Scientist: A tyrosine on a loop marks this site, which also spans strands and a helix. The target is a bacterial HicB-like antitoxin domain-containing protein.

Its sequence is: MKRIIQFHISKGDKYYTAEGVDLPVVTQGKTLDELAVNIQEAVDLHLEGENPADFDIAPNPSVLMNFELPQIHA

The starting nanobody, numbered sequentially along its chain, is: EVQLVESGGGLVQPGGSLTLSCAASGFTFSSEAMAWYRQAPGKKRELVAGILGEGITLYMDSVKGRFTISRDNAKNSVYLQMNSLRAEDTAVYYCATAKVLSLGGRDPPNALWGQGTLVTVSS

A model of the two together, with the target as the first chain:
Amino acid sequence: MKRIIQFHISKGDKYYTAEGVDLPVVTQGKTLDELAVNIQEAVDLHLEGENPADFDIAPNPSVLMNFELPQIHA
Amino acid sequence: EVQLVESGGGLVQPGGSLTLSCAASGFTFSSEAMAWYRQAPGKKRELVAGILGEGITLYMDSVKGRFTISRDNAKNSVYLQMNSLRAEDTAVYYCATAKVLSLGGRDPPNALWGQGTLVTVSS
Repeated sequence: MKRIIQFHISKGDKYYTAEGVDLPVVTQGKTLDELAVNIQEAVDLHLEGENPADFDIAPNPSVLMNFELPQIHA
Repeated sequence: EVQLVESGGGLVQPGGSLTLSCAASGFTFSSEAMAWYRQAPGKKRELVAGILGEGITLYMDSVKGRFTISRDNAKNSVYLQMNSLRAEDTAVYYCATAKVLSLGGRDPPNALWGQGTLVTVSS
């Protein structure tokens, strides 16, 4: 069972987007703080009234946001 | 007042095509995630396709390659192009706003819903 739920984060023109690695979920936010709130709501909604083990997820999982930054200039 | 109005449903033969339209008013459309859901008689409503403000899409597996969701922010509209229709696609189709798009999850409790448009696929 997974104890960490992963999301891939990217930044478009106006919004950050999150695509679930472990759940078939997508969401967005204008800031990373807003995105994190929406990710938590997405996980809660997907699992509400469900048994997390049915999705190969441990109880009370944490979330990892994988965000590849744009090219970094030195 | 926020409103979502679906159109384009109807009766079509298997293998046929339909384009569903959803016109939105009363909010800033370009920032919202939009989705099409469907509900067949006696079944729970399910996410068919969704599109984020930046254009990232999500499709249920059974419609991938047959359905295409798109949005036109200038017209505050979202579309569902449905090709290669099958009898199991028969349902009332709903346009919705949602902060989150989730396959197989519950209906989002704070989503805004249109009245629905019926698609019947029958020979």

Colleague: The structures and binding effects we discuss are all computed, not measured.

Scientist: The first candidate changes serine 30 to proline in CDR1 and glycine 53 to tyrosine in CDR2. Ser30 has no lasting contact; Gly53's backbone hydrogen-bonds to target Gln28. Keep or toss?

Colleague: Keep; predicted binding improves, making this the working design. Tyr53 retains that bond and rests against target Lys14 and Tyr15. The ring probably helps by covering this loop, though Pro30 could contribute indirectly.

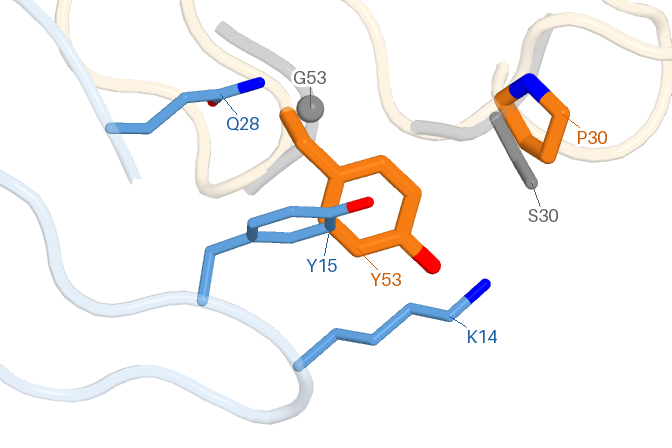
Glycine 53 to tyrosine and serine 30 to proline, old side chains gray and new orange, with target Lys14, Tyr15 and Gln28 blue. Dashes in these pictures mark polar contacts in a single prediction; the discussion ignores those that don't recur across predictions.

Scientist: In CDR3, Lys99 salt-bridges target Glu41, and Leu103 contacts target Pro24 and His46. Is binding better with lysine 99 to asparagine and leucine 103 to valine?

Colleague: No, it is predicted to be about the same, so neither stays. Asn99 trades the salt bridge for a hydrogen bond to target Gln28, perhaps an even exchange. Val103 keeps target Pro24 but loses His46.

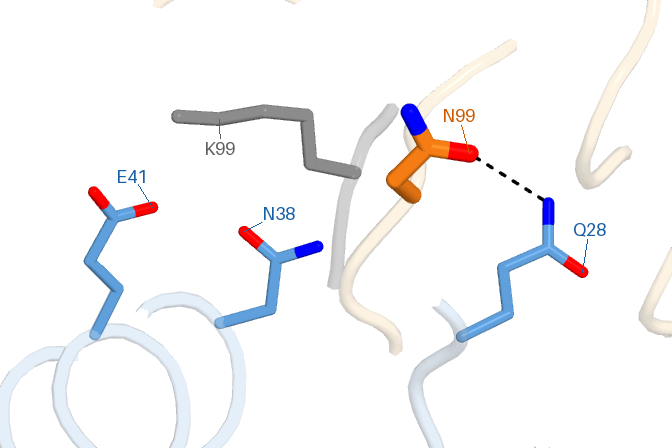
Lysine 99 to asparagine, with target Gln28, Asn38 and Glu41.

Scientist: Binder Leu52 nestles against target Thr17, Val26, Thr27 and Gln28; CDR3's Arg106 touches target Glu48. Where does leucine 52 to lysine with arginine 106 to isoleucine land?

Colleague: Far below the working design, with no reliable pose predicted. Burying a charge against the strands is a plausible cause, but either replacement could be responsible.

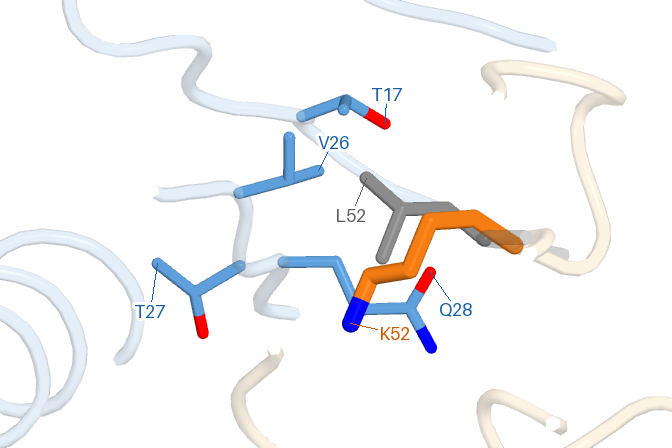
Leucine 52 to lysine, with target Thr17, Val26, Thr27 and Gln28.

Scientist: Take lysine 99 to arginine, at the bridge to target Glu41, and proline 108 to glycine, where CDR3 grazes target Leu45. Keep or toss?

Colleague: Either; modelled binding is unaffected, so the working design stands. Arg99 preserves the bridge and touches target Asn38, while Gly108 remains peripheral. Either positive side chain seems to serve.

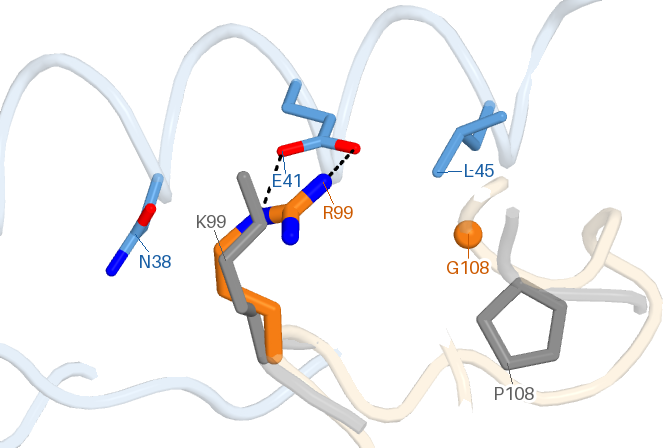
Lysine 99 to arginine and proline 108 to glycine, with target Asn38, Glu41 and Leu45.

Scientist: Binder Ser31 touches target Tyr15, and CDR2's Ile56 lies on target Thr17 and Glu19. Do serine 31 to glycine and isoleucine 56 to valine improve binding?

Colleague: No, the prediction is similar, and neither is adopted. Gly31 loses the tyrosine but keeps its backbone bond to target Gln28. Val56 reaches the same partners, so isoleucine's extra carbon looks dispensable.

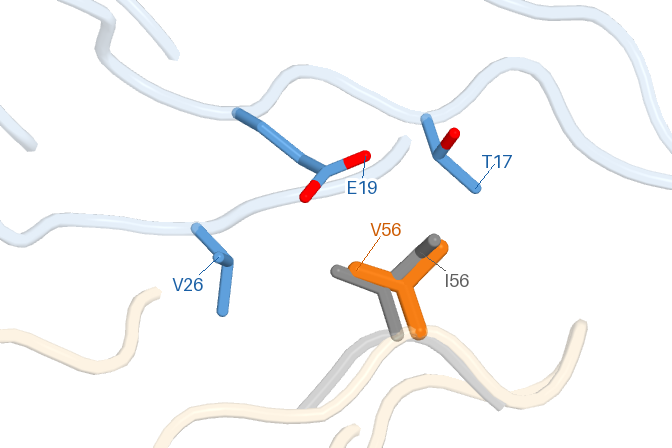
Isoleucine 56 to valine, with target Thr17, Glu19 and Val26.

Scientist: CDR2's Leu58 covers target Pro24, Val25 and Val26; CDR3's Ser102 hydrogen-bonds to target His46. Where does leucine 58 to isoleucine with serine 102 to histidine land?

Colleague: Above the working design in predicted binding, and both carry forward. Ile58 keeps the same partners. His102 retains the hydrogen bond and adds target Val25 and Leu45, suggesting that its ring fills space between strand and helix.

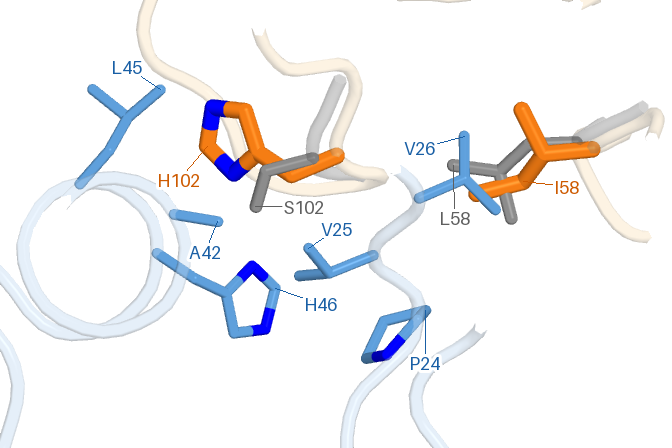
Serine 102 to histidine and leucine 58 to isoleucine, with target Pro24, Val25, Val26, Leu45 and His46.

Scientist: Next come isoleucine 56 to serine, over target Thr17 and Glu19, and valine 100 to leucine, where CDR3 meets target Ala42. Keep or toss?

Colleague: Either; computed binding holds level, so we adopt neither. Ser56 hydrogen-bonds to target Glu19 but leaves Thr17, while Leu100 adds target Glu41. Gains and losses may cancel.

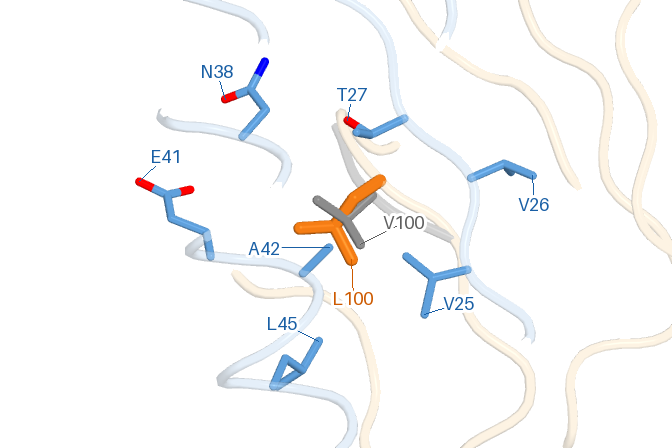
Valine 100 to leucine, with target Glu41, Ala42 and Leu45.

Scientist: CDR2's Glu54 hydrogen-bonds to the target backbone at Asp13, Lys14 and Tyr15, and Ile56 still touches target Thr17 and Glu19. Is binding better with glutamate 54 to tyrosine and isoleucine 56 to phenylalanine?

Colleague: No, it is predicted to be far worse. Tyr54 merely leans on target Tyr15, and Phe56 on target Glu19. A ring probably cannot replace a carboxylate that accepts hydrogen bonds from the loop.

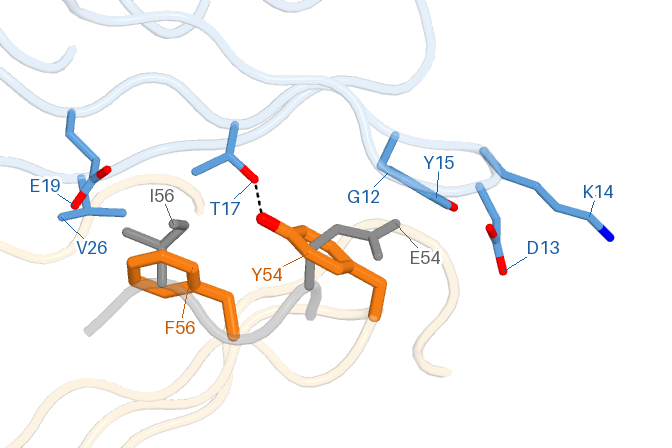
Glutamate 54 to tyrosine and isoleucine 56 to phenylalanine, with target Asp13, Lys14, Tyr15, Thr17 and Glu19.

Scientist: Consider isoleucine 58 to methionine, over target Pro24 through Val26, and lysine 99 to isoleucine, at the bridge to target Glu41. Where does that candidate land?

Colleague: Below the working design, by prediction. Met58 keeps its partners. Ile99 touches target Asn38 but cannot form a salt bridge and, unlike asparagine, offers no compensating hydrogen bond, which may explain the drop.

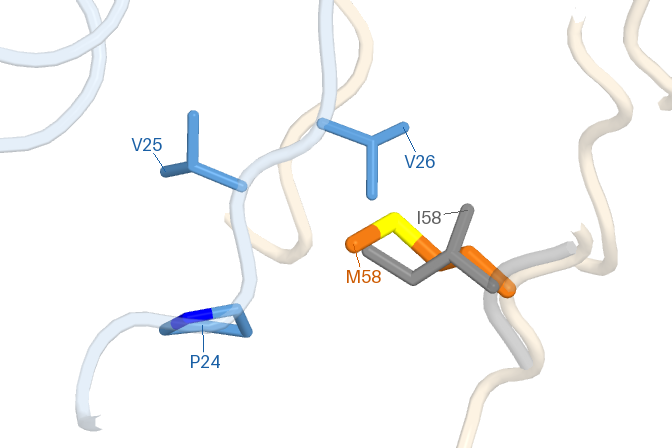
Isoleucine 58 to methionine, with target Pro24, Val25 and Val26.

Scientist: What about isoleucine 56 to threonine, on target Thr17 and Glu19, with valine 100 to methionine, on target Ala42? Keep or toss?

Colleague: Keep; modelled binding improves, and both join the working design. Thr56 holds the same contacts, while Met100 stretches across target Glu41, Ala42 and Leu45. Its flexible length likely suits the helix, though neither replacement appears alone.

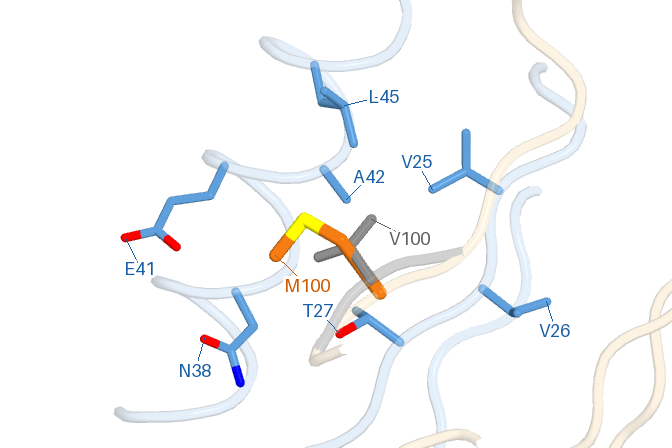
Valine 100 to methionine, with target Glu41, Ala42 and Leu45.

Scientist: Binder Leu52 sits on the target strands, and CDR3's Leu101 pairs backbones with target Val26. Do leucine 52 to aspartate and leucine 101 to phenylalanine improve binding?

Colleague: No, predicted binding is much worse, and the pose is uncertain. Again a charge replaces Leu52, suggesting that spot needs a nonpolar group, though phenylalanine could also crowd the strand.

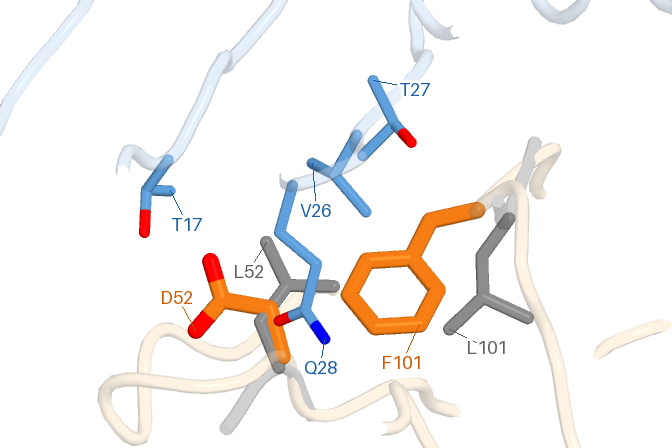
Leucine 52 to aspartate and leucine 101 to phenylalanine, overlaid on the earlier pose, with target Thr17, Val26, Thr27 and Gln28.

Scientist: Binder Glu54 grips the target loop, and His102 contacts target Val25, Leu45 and His46. Where does glutamate 54 to glycine with histidine 102 to serine land?

Colleague: Below the working design in computed binding. Gly54 lets go of the loop, and Ser102 keeps only the hydrogen bond to target His46. Both losses plausibly matter.

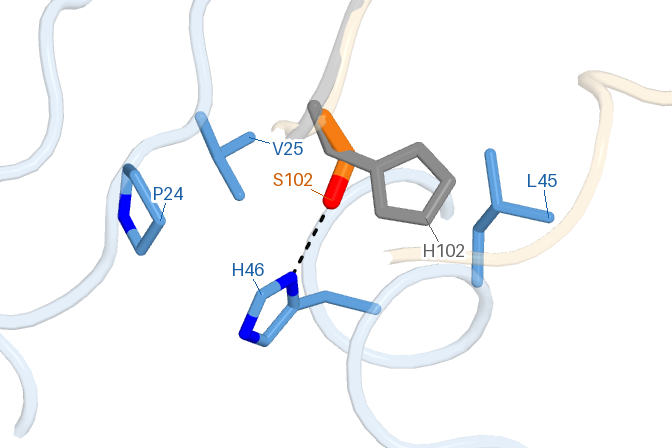
Histidine 102 to serine, with target Val25, Leu45 and His46.

Scientist: Now take tyrosine 53 to threonine, against target Lys14 and Tyr15, and glutamate 54 to glycine, at that loop's backbone. Keep or toss?

Colleague: Toss; predicted binding falls sharply. Thr53 adds a hydrogen bond to target Gln28 but loses Lys14, Gly54 disengages, and binder Ser31 loses target Tyr15 and Gln28. Shrinking both neighbours apparently loosens this end of the interface.

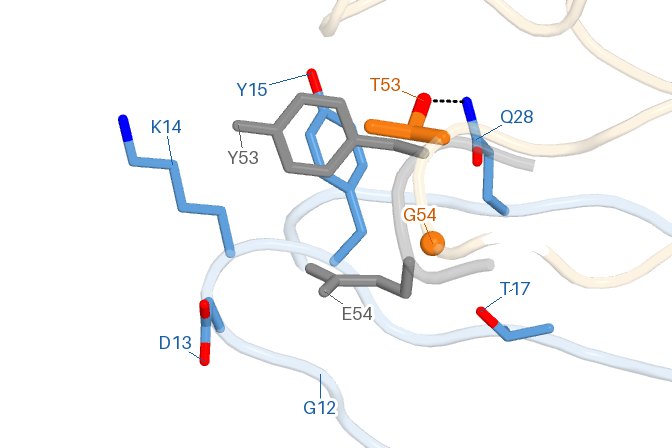
Tyrosine 53 to threonine and glutamate 54 to glycine, with target Asp13, Lys14, Tyr15 and Gln28.

Scientist: CDR1's Glu32 just brushes target Gln28, while Met100 lies along the target helix. Is binding better with glutamate 32 to asparagine and methionine 100 to valine?

Colleague: No, it is modelled as far worse. Val100 touches target Asn38 and Ala42 but gives up Glu41 and Leu45; Asn32 stays marginal. Shorter reach may contribute, but earlier working designs carry valine, so the contacts don't fully explain the drop.

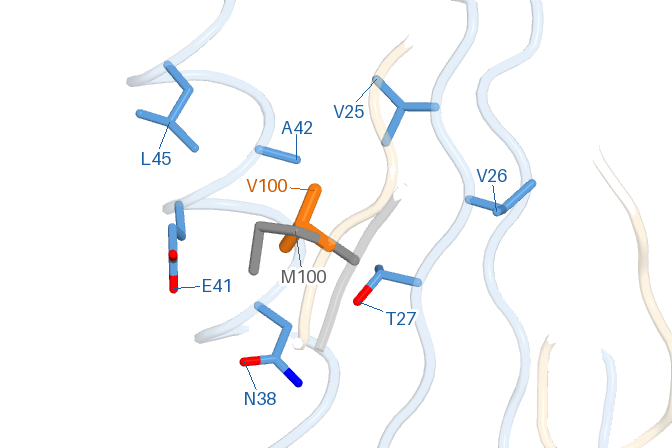
Methionine 100 to valine, with target Asn38, Glu41, Ala42 and Leu45.

Scientist: Where does a candidate land with leucine 101 to isoleucine, paired with target Val26, and proline 108 to alanine, skimming target Leu45?

Colleague: Far below the working design, by prediction. Ile101 keeps its contacts and Ala108 loses only a glancing one, which hardly explains it. Branching near the backbone, or losing proline's rigidity, might disturb CDR3.

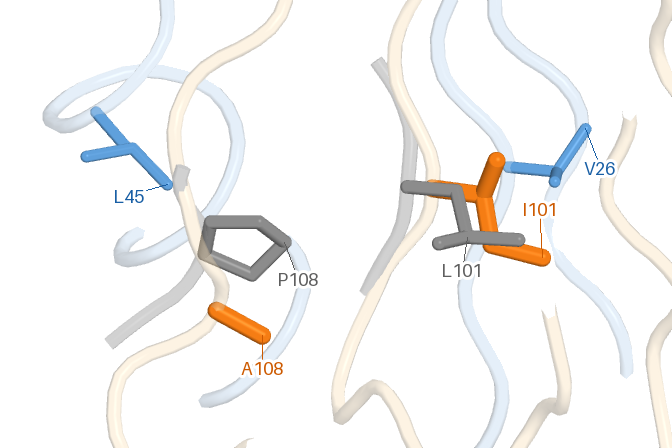
Leucine 101 to isoleucine and proline 108 to alanine, with target Val26 and Leu45.

Scientist: Binder Arg106 now touches target Leu45 and holds Glu48 by salt bridge and hydrogen bond; binder Asp107 grazes that leucine. Arginine 106 to tyrosine with aspartate 107 to valine: keep or toss?

Colleague: Toss; expected binding worsens greatly. Tyr106 contacts target Leu45, His46 and Gly49 but abandons Glu48. Val107 makes no lasting contact, and binder Met100 and His102 both lose target Leu45. The ring probably cannot repay the lost charge pair and helix packing.

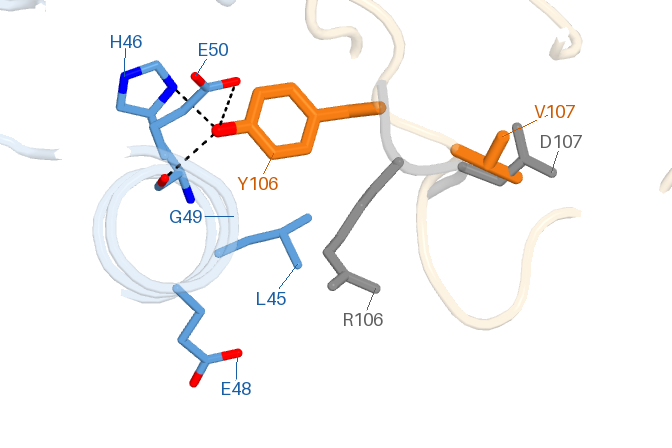
Arginine 106 to tyrosine and aspartate 107 to valine, with target Leu45, His46, Glu48 and Gly49.

Scientist: Which design comes out best overall?

Colleague: The working design carrying Pro30, Tyr53, Thr56, Ile58, Met100 and His102. It is predicted to bind far better than the start, with a confidently modelled interface.

Its sequence is: EVQLVESGGGLVQPGGSLTLSCAASGFTFPSEAMAWYRQAPGKKRELVAGILYEGTTIYMDSVKGRFTISRDNAKNSVYLQMNSLRAEDTAVYYCATAKMLHLGGRDPPNALWGQGTLVTVSS

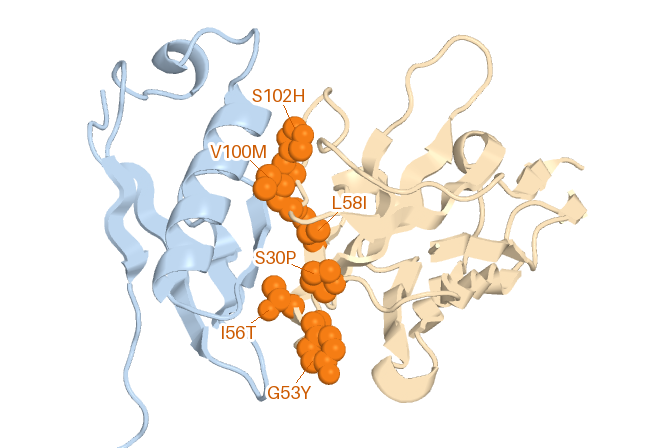
The whole final complex, target pale blue and binder pale orange, with side chains that differ from the start as orange spheres.

Scientist: So what does this target want from a binder?

Colleague: At the target strands, the predictions favor nonpolar binder residues, Leu52 and Ile58, with Leu101 and Leu103 pairing backbones with target Val26 and Pro24. At the loop around target Tyr15, they favor an aromatic ring at binder position 53 and a hydrogen-bonding carboxylate at 54, despite the nearby negative charge of target Asp13. Along the helix, they favor the binder's long Met100 and the ring of His102, flanked by positive side chains at 99 and 106 facing target Glu41 and Glu48.

Binder position 56 tolerates several small or branched side chains, and 99 also accepts polar asparagine. The predictions argue against charge at 52, glycine or tyrosine at 54, a nonpolar 99, and replacing Leu101 or Arg106. Because the replacements come in pairs, each single-position preference remains an inference.